Substitutions in a nanobody against the molybdopterin synthase sulfur carrier subunit

The target is the molybdopterin synthase sulfur carrier subunit from Gammaproteobacteria.

Target sequence: MKANQIHIRFFASLREAVGCAELVQPLSEACQAADLLTMLANRKELAAVDFAERNLLVAINQQLAGWQDWVTPGDEVAFFPPVTGG

Starting nanobody, numbered sequentially: QVQLQESGGGLVQAGGSLRLSCAASRSSISNYVVNWYRQPPGMQRELVATIILGDRTDYADSVKGRFTISRDRARNTVYLQMNSLKPEDTGVYYCNAEDIRGPVEDAYDYWGQGTQVTVSS

Predicted structure:
Amino acid sequence: MKANQIHIRFFASLREAVGCAELVQPLSEACQAADLLTMLANRKELAAVDFAERNLLVAINQQLAGWQDWVTPGDEVAFFPPVTGG
Amino acid sequence: QVQLQESGGGLVQAGGSLRLSCAASRSSISNYVVNWYRQPPGMQRELVATIILGDRTDYADSVKGRFTISRDRARNTVYLQMNSLKPEDTGVYYCNAEDIRGPVEDAYDYWGQGTQVTVSS
């Protein structure tokens, strides 16, 4: 089996909602961060979490990113809960 | 490995204010998502406030508008300003830090020891 995958991290209230701090997502070719979120929303173990309900933040390899930015096999992708004013 | 030390808890009358501090050592607090949790008497620990990259914040509904989380990078410290305190805010408050700089093979997060907050009516 090839190691074509990405590592996904969940933080803060999103981590609480998901029930785990990380998981592995198979990915053989690059995709946009928005497409990745769609893939995650279709996983059975994540069905109770509505990823599309709010403007989550995404980081790719420790840098905040946009939903149009590309994710490639081997990347680490982090998701954060929606921001509120501080 | 980051180490966290909470302080600033105490006894306060309802309607009062407290500021909690979470002082970090052995690593820069800027490398972490920092959370405040609380554990009310006889209840499970619950997430109260979060500060993430770019000092963006999120709050539990029960504390929105009353609590403010902030980060002081020069002092390597995260604060929780708690205003308009209510008796139901009573509990042990814990600081929690989640490392954002790659995989955490042995631990995903780090906890302080907790600081007691008691709000009398």
């Amino acid at each position: 089996m090839k190691a074509n995958q990405i590592h996904i991290r969940f933080f803060a209230s999103l981590r609480e909602a998901v029930g785990c701090a990380e998981l592995v997502q198979p990915l053989s070719e690059a995709c946009q961060a928005a497409d990745l979120l769609t893939m995650l929303a279709n996983r059975k173990e994540l069905a109770a979490v509505d990823f599309a309900e709010r403007n989550l933040l995404v980081a790719i390899n420790q840098q905040l990113a946009g939903w149009q930015d590309w994710v490639t096999p081997g990347d680490e992708v982090a998701f954060f809960p929606p921001v509120t004013g501080g | 490995q980051v180490q966290l030390q909470e302080s600033g808890g105490g006894l306060v009358q309802a309607g009062g204010s407290l500021r909690l501090s979470c002082a970090a050592s052995r690593s820069s607090i800027s490398n972490y998502v920092v959370n405040w949790y609380r554990q009310p008497p006889g209840m499970q620990r619950e997430l109260v406030a979060t500060i993430i990259l770019g000092d963006r914040t999120d709050y539990a509904d029960s504390v929105k508008g009353r609590f403010t989380i902030s980060r002081d990078r020069a002092r390597n410290t995260v604060y929780l300003q708690m205003n308009s305190l209510k008796p139901e805010d009573t509990g042990v408050y814990y600081c929690n830090a989640e490392d954002i700089r790659g995989p955490v093979e042995d631990a995903y997060d780090y906890w302080g020891q907790g600081t007691q907050v008691t709000v009398s009516s």

Every structure and binding outcome here is a computer prediction rather than a measurement.

The first step is L53P, in the binder's CDR2, where leucine rests against the target's L64 and F80. If tested, it should come out behind the starting design, which is the incumbent, or best so far. The model cannot place this variant reliably. Proline probably shortens the hydrophobic reach and constrains the loop.

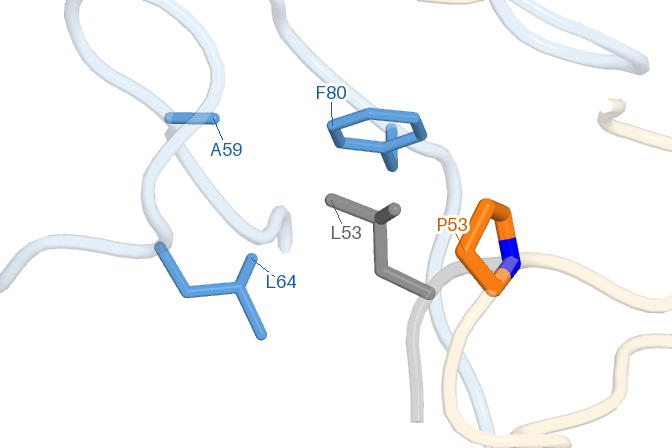
L53P near the target's A59, L64 and F80, with the old side chain gray, the new one orange and target residues blue. These views use one predicted model apiece and draw its polar contacts as dashes; the text goes by what most predictions agree on, which may be fewer bonds.

Step two combines T57F, E98L and G102H. The backbones of binder T57 and G102 hydrogen-bond to the target's T84 and R9, respectively. Binder E98, in CDR3, touches the target's F11, hydrogen-bonds to its A12 backbone and forms a salt bridge with its R15. Compared with the incumbent, the trio is predicted to reduce affinity sharply. No dependable complex emerges. Losing the glutamate's charge is a plausible cause, though it is not isolated.

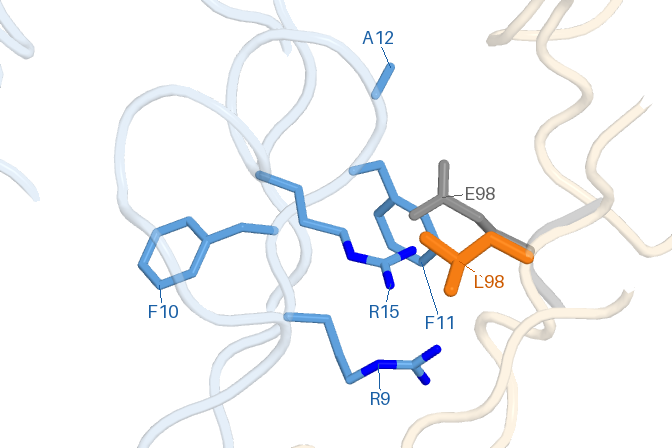
E98L, overlaid on the earlier pose, near the target's F11, A12 and R15.

Step three, D99I, changes a CDR3 residue whose backbone hydrogen-bonds to the target's R9. The target should find this binder an essentially unchanged partner, so the incumbent stays. Isoleucine keeps the bond, suggesting that the main chain matters more here than the acidic side chain.

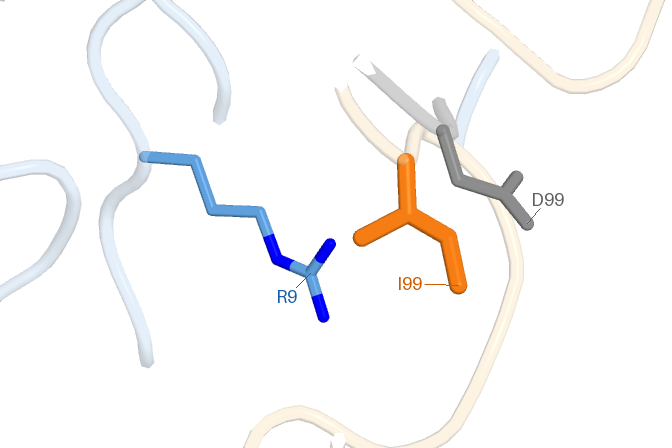
D99I beside the target's R9.

Step four, L53F, returns to the leucine facing the target's L64 and F80. The modelled complex is likely tighter than the incumbent's, and F53 is carried forward. Phenylalanine touches the same pair, while binder R56 loses contact with the target's L57. The larger aromatic side chain probably covers this hydrophobic patch better than leucine or proline.

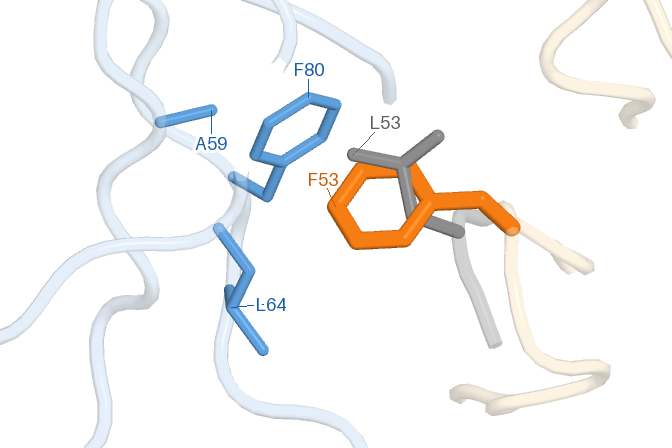
L53F near the target's A59, L64 and F80.

Step five makes D99P, R101K and D109Q in CDR3. Binder D99 has its backbone bond to the target's R9, R101 grazes the target's Q62, and D109 pairs with the target's R15. Placed in the incumbent, the set shifts predicted binding very favorably, and all three are kept. P99 retains the bond, K101 settles against Q62, and Q109 touches R15 without a salt bridge, while binder I100 leaves the target's F11. Proline may stiffen the loop usefully, but the contacts do not explain so large a gain.

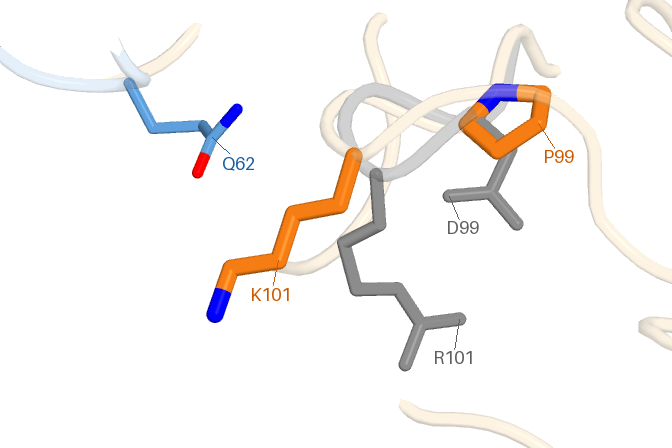
D99P and R101K, shown with the target's Q62.

Step six brings N35D, G54P and Y108R. Binder N35, in CDR1, lightly touches the target's A12 and R15, and G54 skims the target's G86. Binder Y108, in CDR3, lies against the target's R9, A21 and E22. Predicted binding heads steeply downward. The binder's placement becomes uncertain; arginine near the target's R9 or proline in place of a flexible glycine could each contribute.

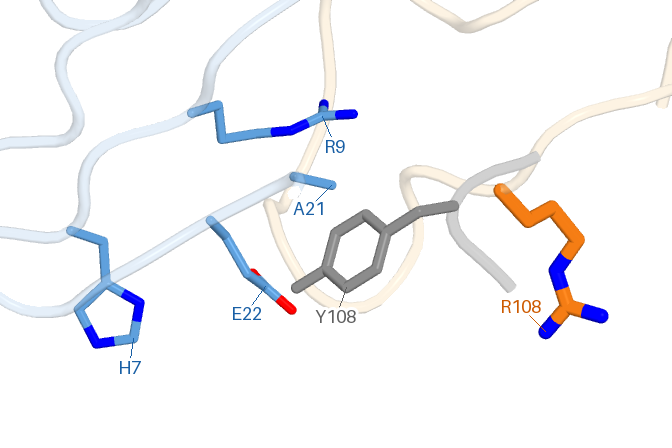
Y108R among the target's H7, R9, A21 and E22.

Step seven joins G54A, E98L and K101R. Binder G54 sits by the target's G86, E98 engages its F11, A12 and R15, and K101 meets its Q62. If tested, this variant should finish far behind the incumbent. It has no reliable pose. Both variants carrying E98L fare badly, consistent with a need for the salt bridge, though neither changes that position alone.

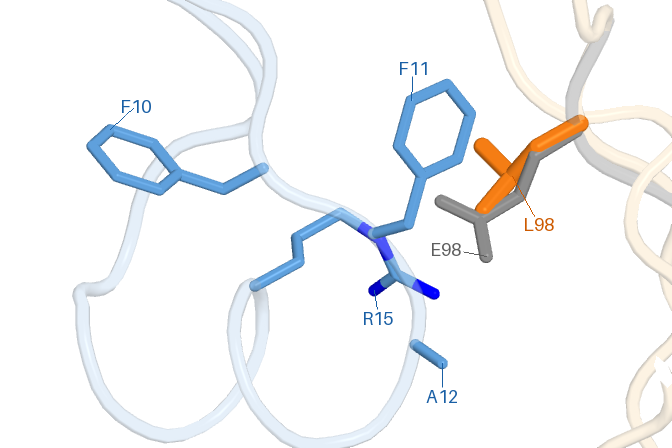
E98L, superimposed on the earlier pose, beside the target's F10, F11, A12 and R15.

Step eight is D55T, T57I and Y108R. Binder D55 brushes the target's tail, T84 to G86, T57 pairs backbones with that T84, and Y108 covers the target's R9, A21 and E22. Relative to the incumbent, these are predicted to reduce affinity greatly. I57 keeps its bond, T55 adds a backbone bond to G86, and binder I52 trades the target's V83 for P81. R108 finds no lasting partner, making the lost tyrosine a likely culprit.

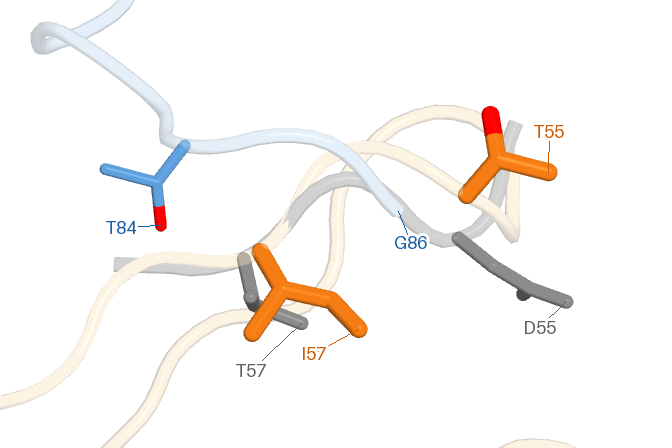
T57I and D55T beside the target's T84 and G86.

Step nine, N35M, replaces the asparagine at the edge of the target's A12 and R15. With it engineered in, the target is expected to find the binder a much looser partner. No trustworthy pose results. Methionine may be too long for this spot, or the polar amide may be needed.

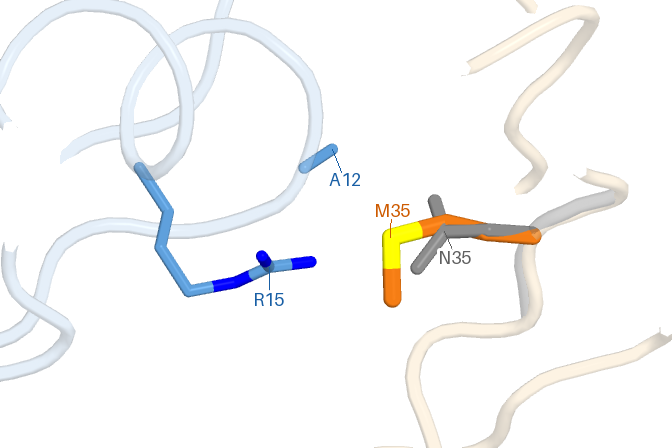
N35M, laid onto the earlier pose, near the target's A12 and R15.

Step ten combines D58S, K101P and G102A. Binder D58, in CDR2, has glancing contact with the target's S13 and P81 to V83. Binder K101 rests on the target's Q62, and G102 now only grazes its R9 and E76. The predicted complex is likely tighter, and this design becomes the incumbent. S58 hydrogen-bonds to the target's P82 backbone, and P101 still meets Q62. The backbones of binder A102 and I100 gain bonds to the target's E76 and R9, respectively. A small hydroxyl side chain and a stiffer CDR3 may both help, but their shares cannot be separated.

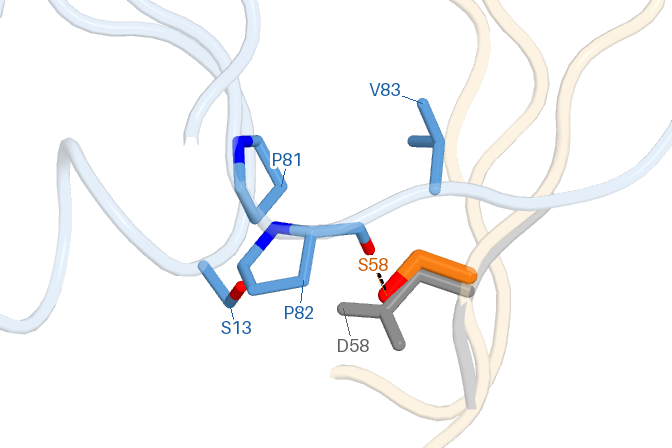
D58S near the target's S13, P81, P82 and V83.

Step eleven makes F53L, T57K and Y108K. Binder F53 covers the target's L64 and F80, T57 bonds to its T84, and Y108 lies on its R9, A21 and E22. In the incumbent, these shift modelled binding very unfavorably. L53 keeps both partners, and K57 keeps its bond and adds one to the target's G86 backbone. However, K108 makes no stable contact, and binder N35 loses the target's A12. Giving up both aromatic rings probably outweighs the extra bond.

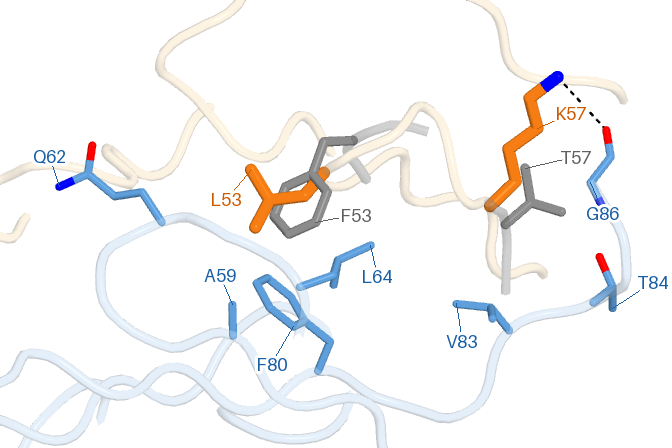
F53L and T57K with the target's L64, F80, T84 and G86.

Step twelve is G54L, at the CDR2 glycine just within reach of the target's G86. The predicted direction for binding is sharply down. Leucine only brushes the target's L64 and G86, and binder N35 loses the target's A12. Since the proline and alanine variants also fared badly, the loop may need a backbone shape that favors glycine.

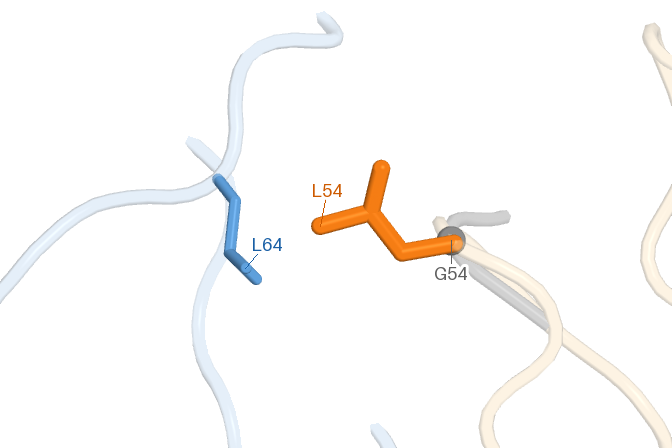
G54L beside the target's L64.

Step thirteen brings I52R, A102G and P103I. Binder I52 nestles against the target's F80 and V83, A102 bonds to its E76, and P103 grazes its R9. If tested, the combination should trail the incumbent by a wide margin. The model settles on no clear arrangement. A charge in that hydrophobic site is a likely problem, though a looser CDR3 could contribute.

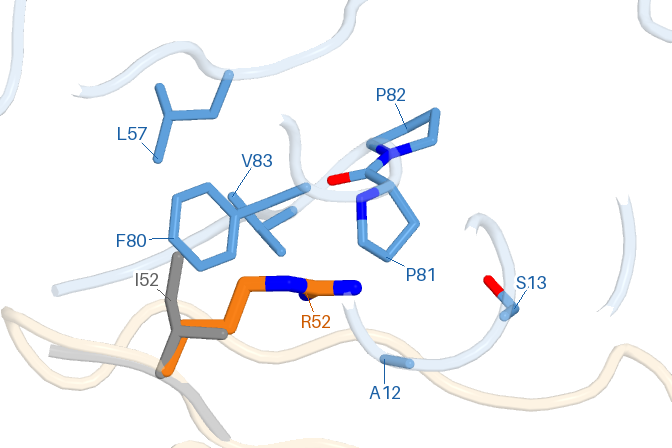
I52R, overlaid on the earlier pose, near the target's F80, P81 and V83.

Step fourteen joins T50D, D55N and P99T. Binder T50 sits against the target's A12, D55 skirts its tail, and P99 bonds to its R9. Against the incumbent, they are predicted to cut affinity heavily. The pose is again uncertain. Burying aspartate against alanine may be costly, but the other substitutions could share the blame.

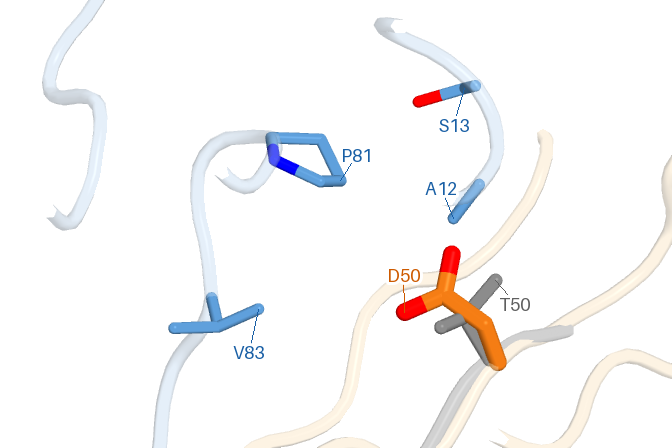
T50D, placed on the earlier pose, near the target's A12, S13, P81 and V83.

Step fifteen, R56W, replaces a CDR2 arginine resting on the target's V83. The target should find this binder a far looser partner. Yet tryptophan touches more of it, reaching the target's L57 and V83 through G86. The contacts do not explain the loss, and they show that broader contact need not improve a prediction.

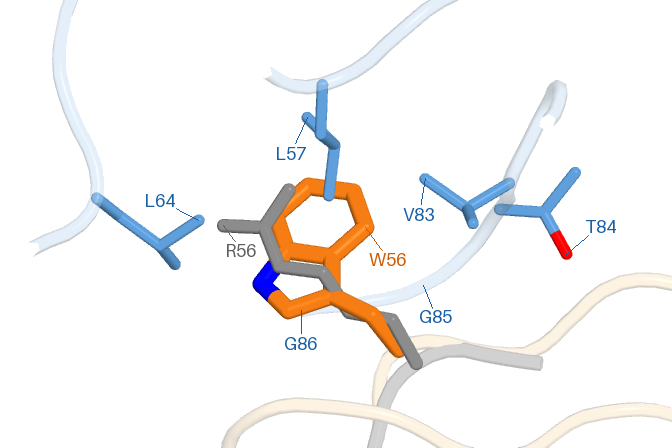
R56W with the target's L57 and V83 through G86.

Step sixteen is F53L, R56L and P99D. Binder F53 meets the target's L64 and F80, R56 its V83, and P99 its R9. The predicted complex is likely much looser than the incumbent's. No convincing pose is found. Two substitutions undo changes from earlier gains, and the third again removes R56, so any could contribute.

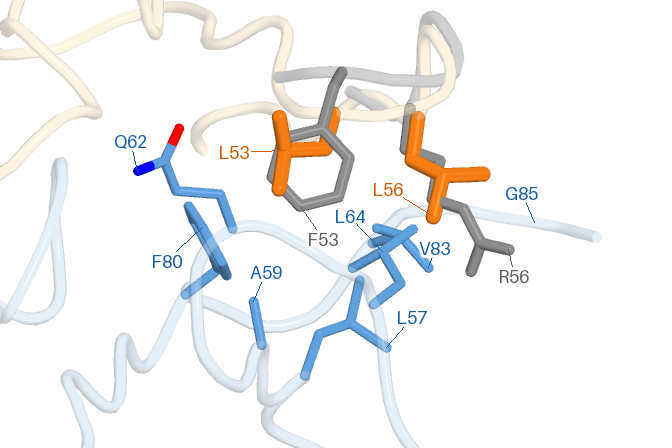
R56L and F53L near the target's L57, L64, F80 and V83.

The best design is the one from step ten, carrying L53F, D58S, D99P, R101P, G102A and D109Q. Its modelled interface is confident, and it is predicted to bind far better than the start.

Final sequence: QVQLQESGGGLVQAGGSLRLSCAASRSSISNYVVNWYRQPPGMQRELVATIIFGDRTSYADSVKGRFTISRDRARNTVYLQMNSLKPEDTGVYYCNAEPIPAPVEDAYQYWGQGTQVTVSS

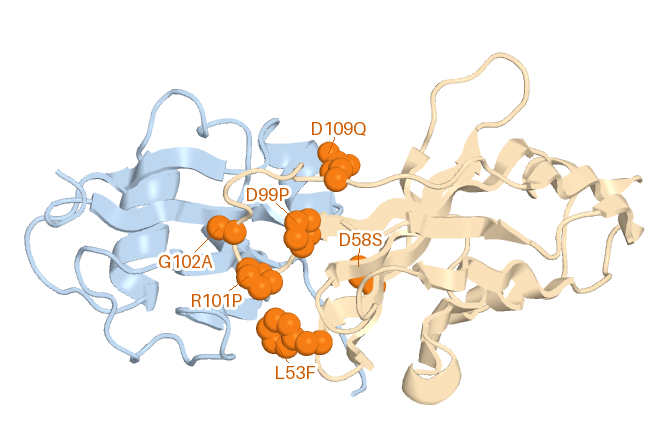
The final complex, with the target pale blue, the binder pale orange and side chains that differ from the start as orange spheres.

The predictions favor hydrophobic cover for the target's F11, L64, F80 and V83, supplied by binder V33, I52 and especially an aromatic F53. Around the target's A12, R15 and E16, they favor keeping binder N35, Y37, T50 and the acidic E98. Backbone bonds matter in the model too: binder T57 meets the target's T84, while a proline-rich CDR3 presents positions 99, 100 and 102 to its R9 and E76. A small hydroxyl at binder position 58 appears to suit the target's P82, and tyrosine at 108 its R9, A21 and E22.

Single substitutions argue against binder P53, M35, L54 and W56, favoring glycine at 54 and arginine at 56. With less certainty, because they appear only in combinations, the predictions also discourage charges at binder positions 50 and 52, leucine at 98, and arginine or lysine at 108.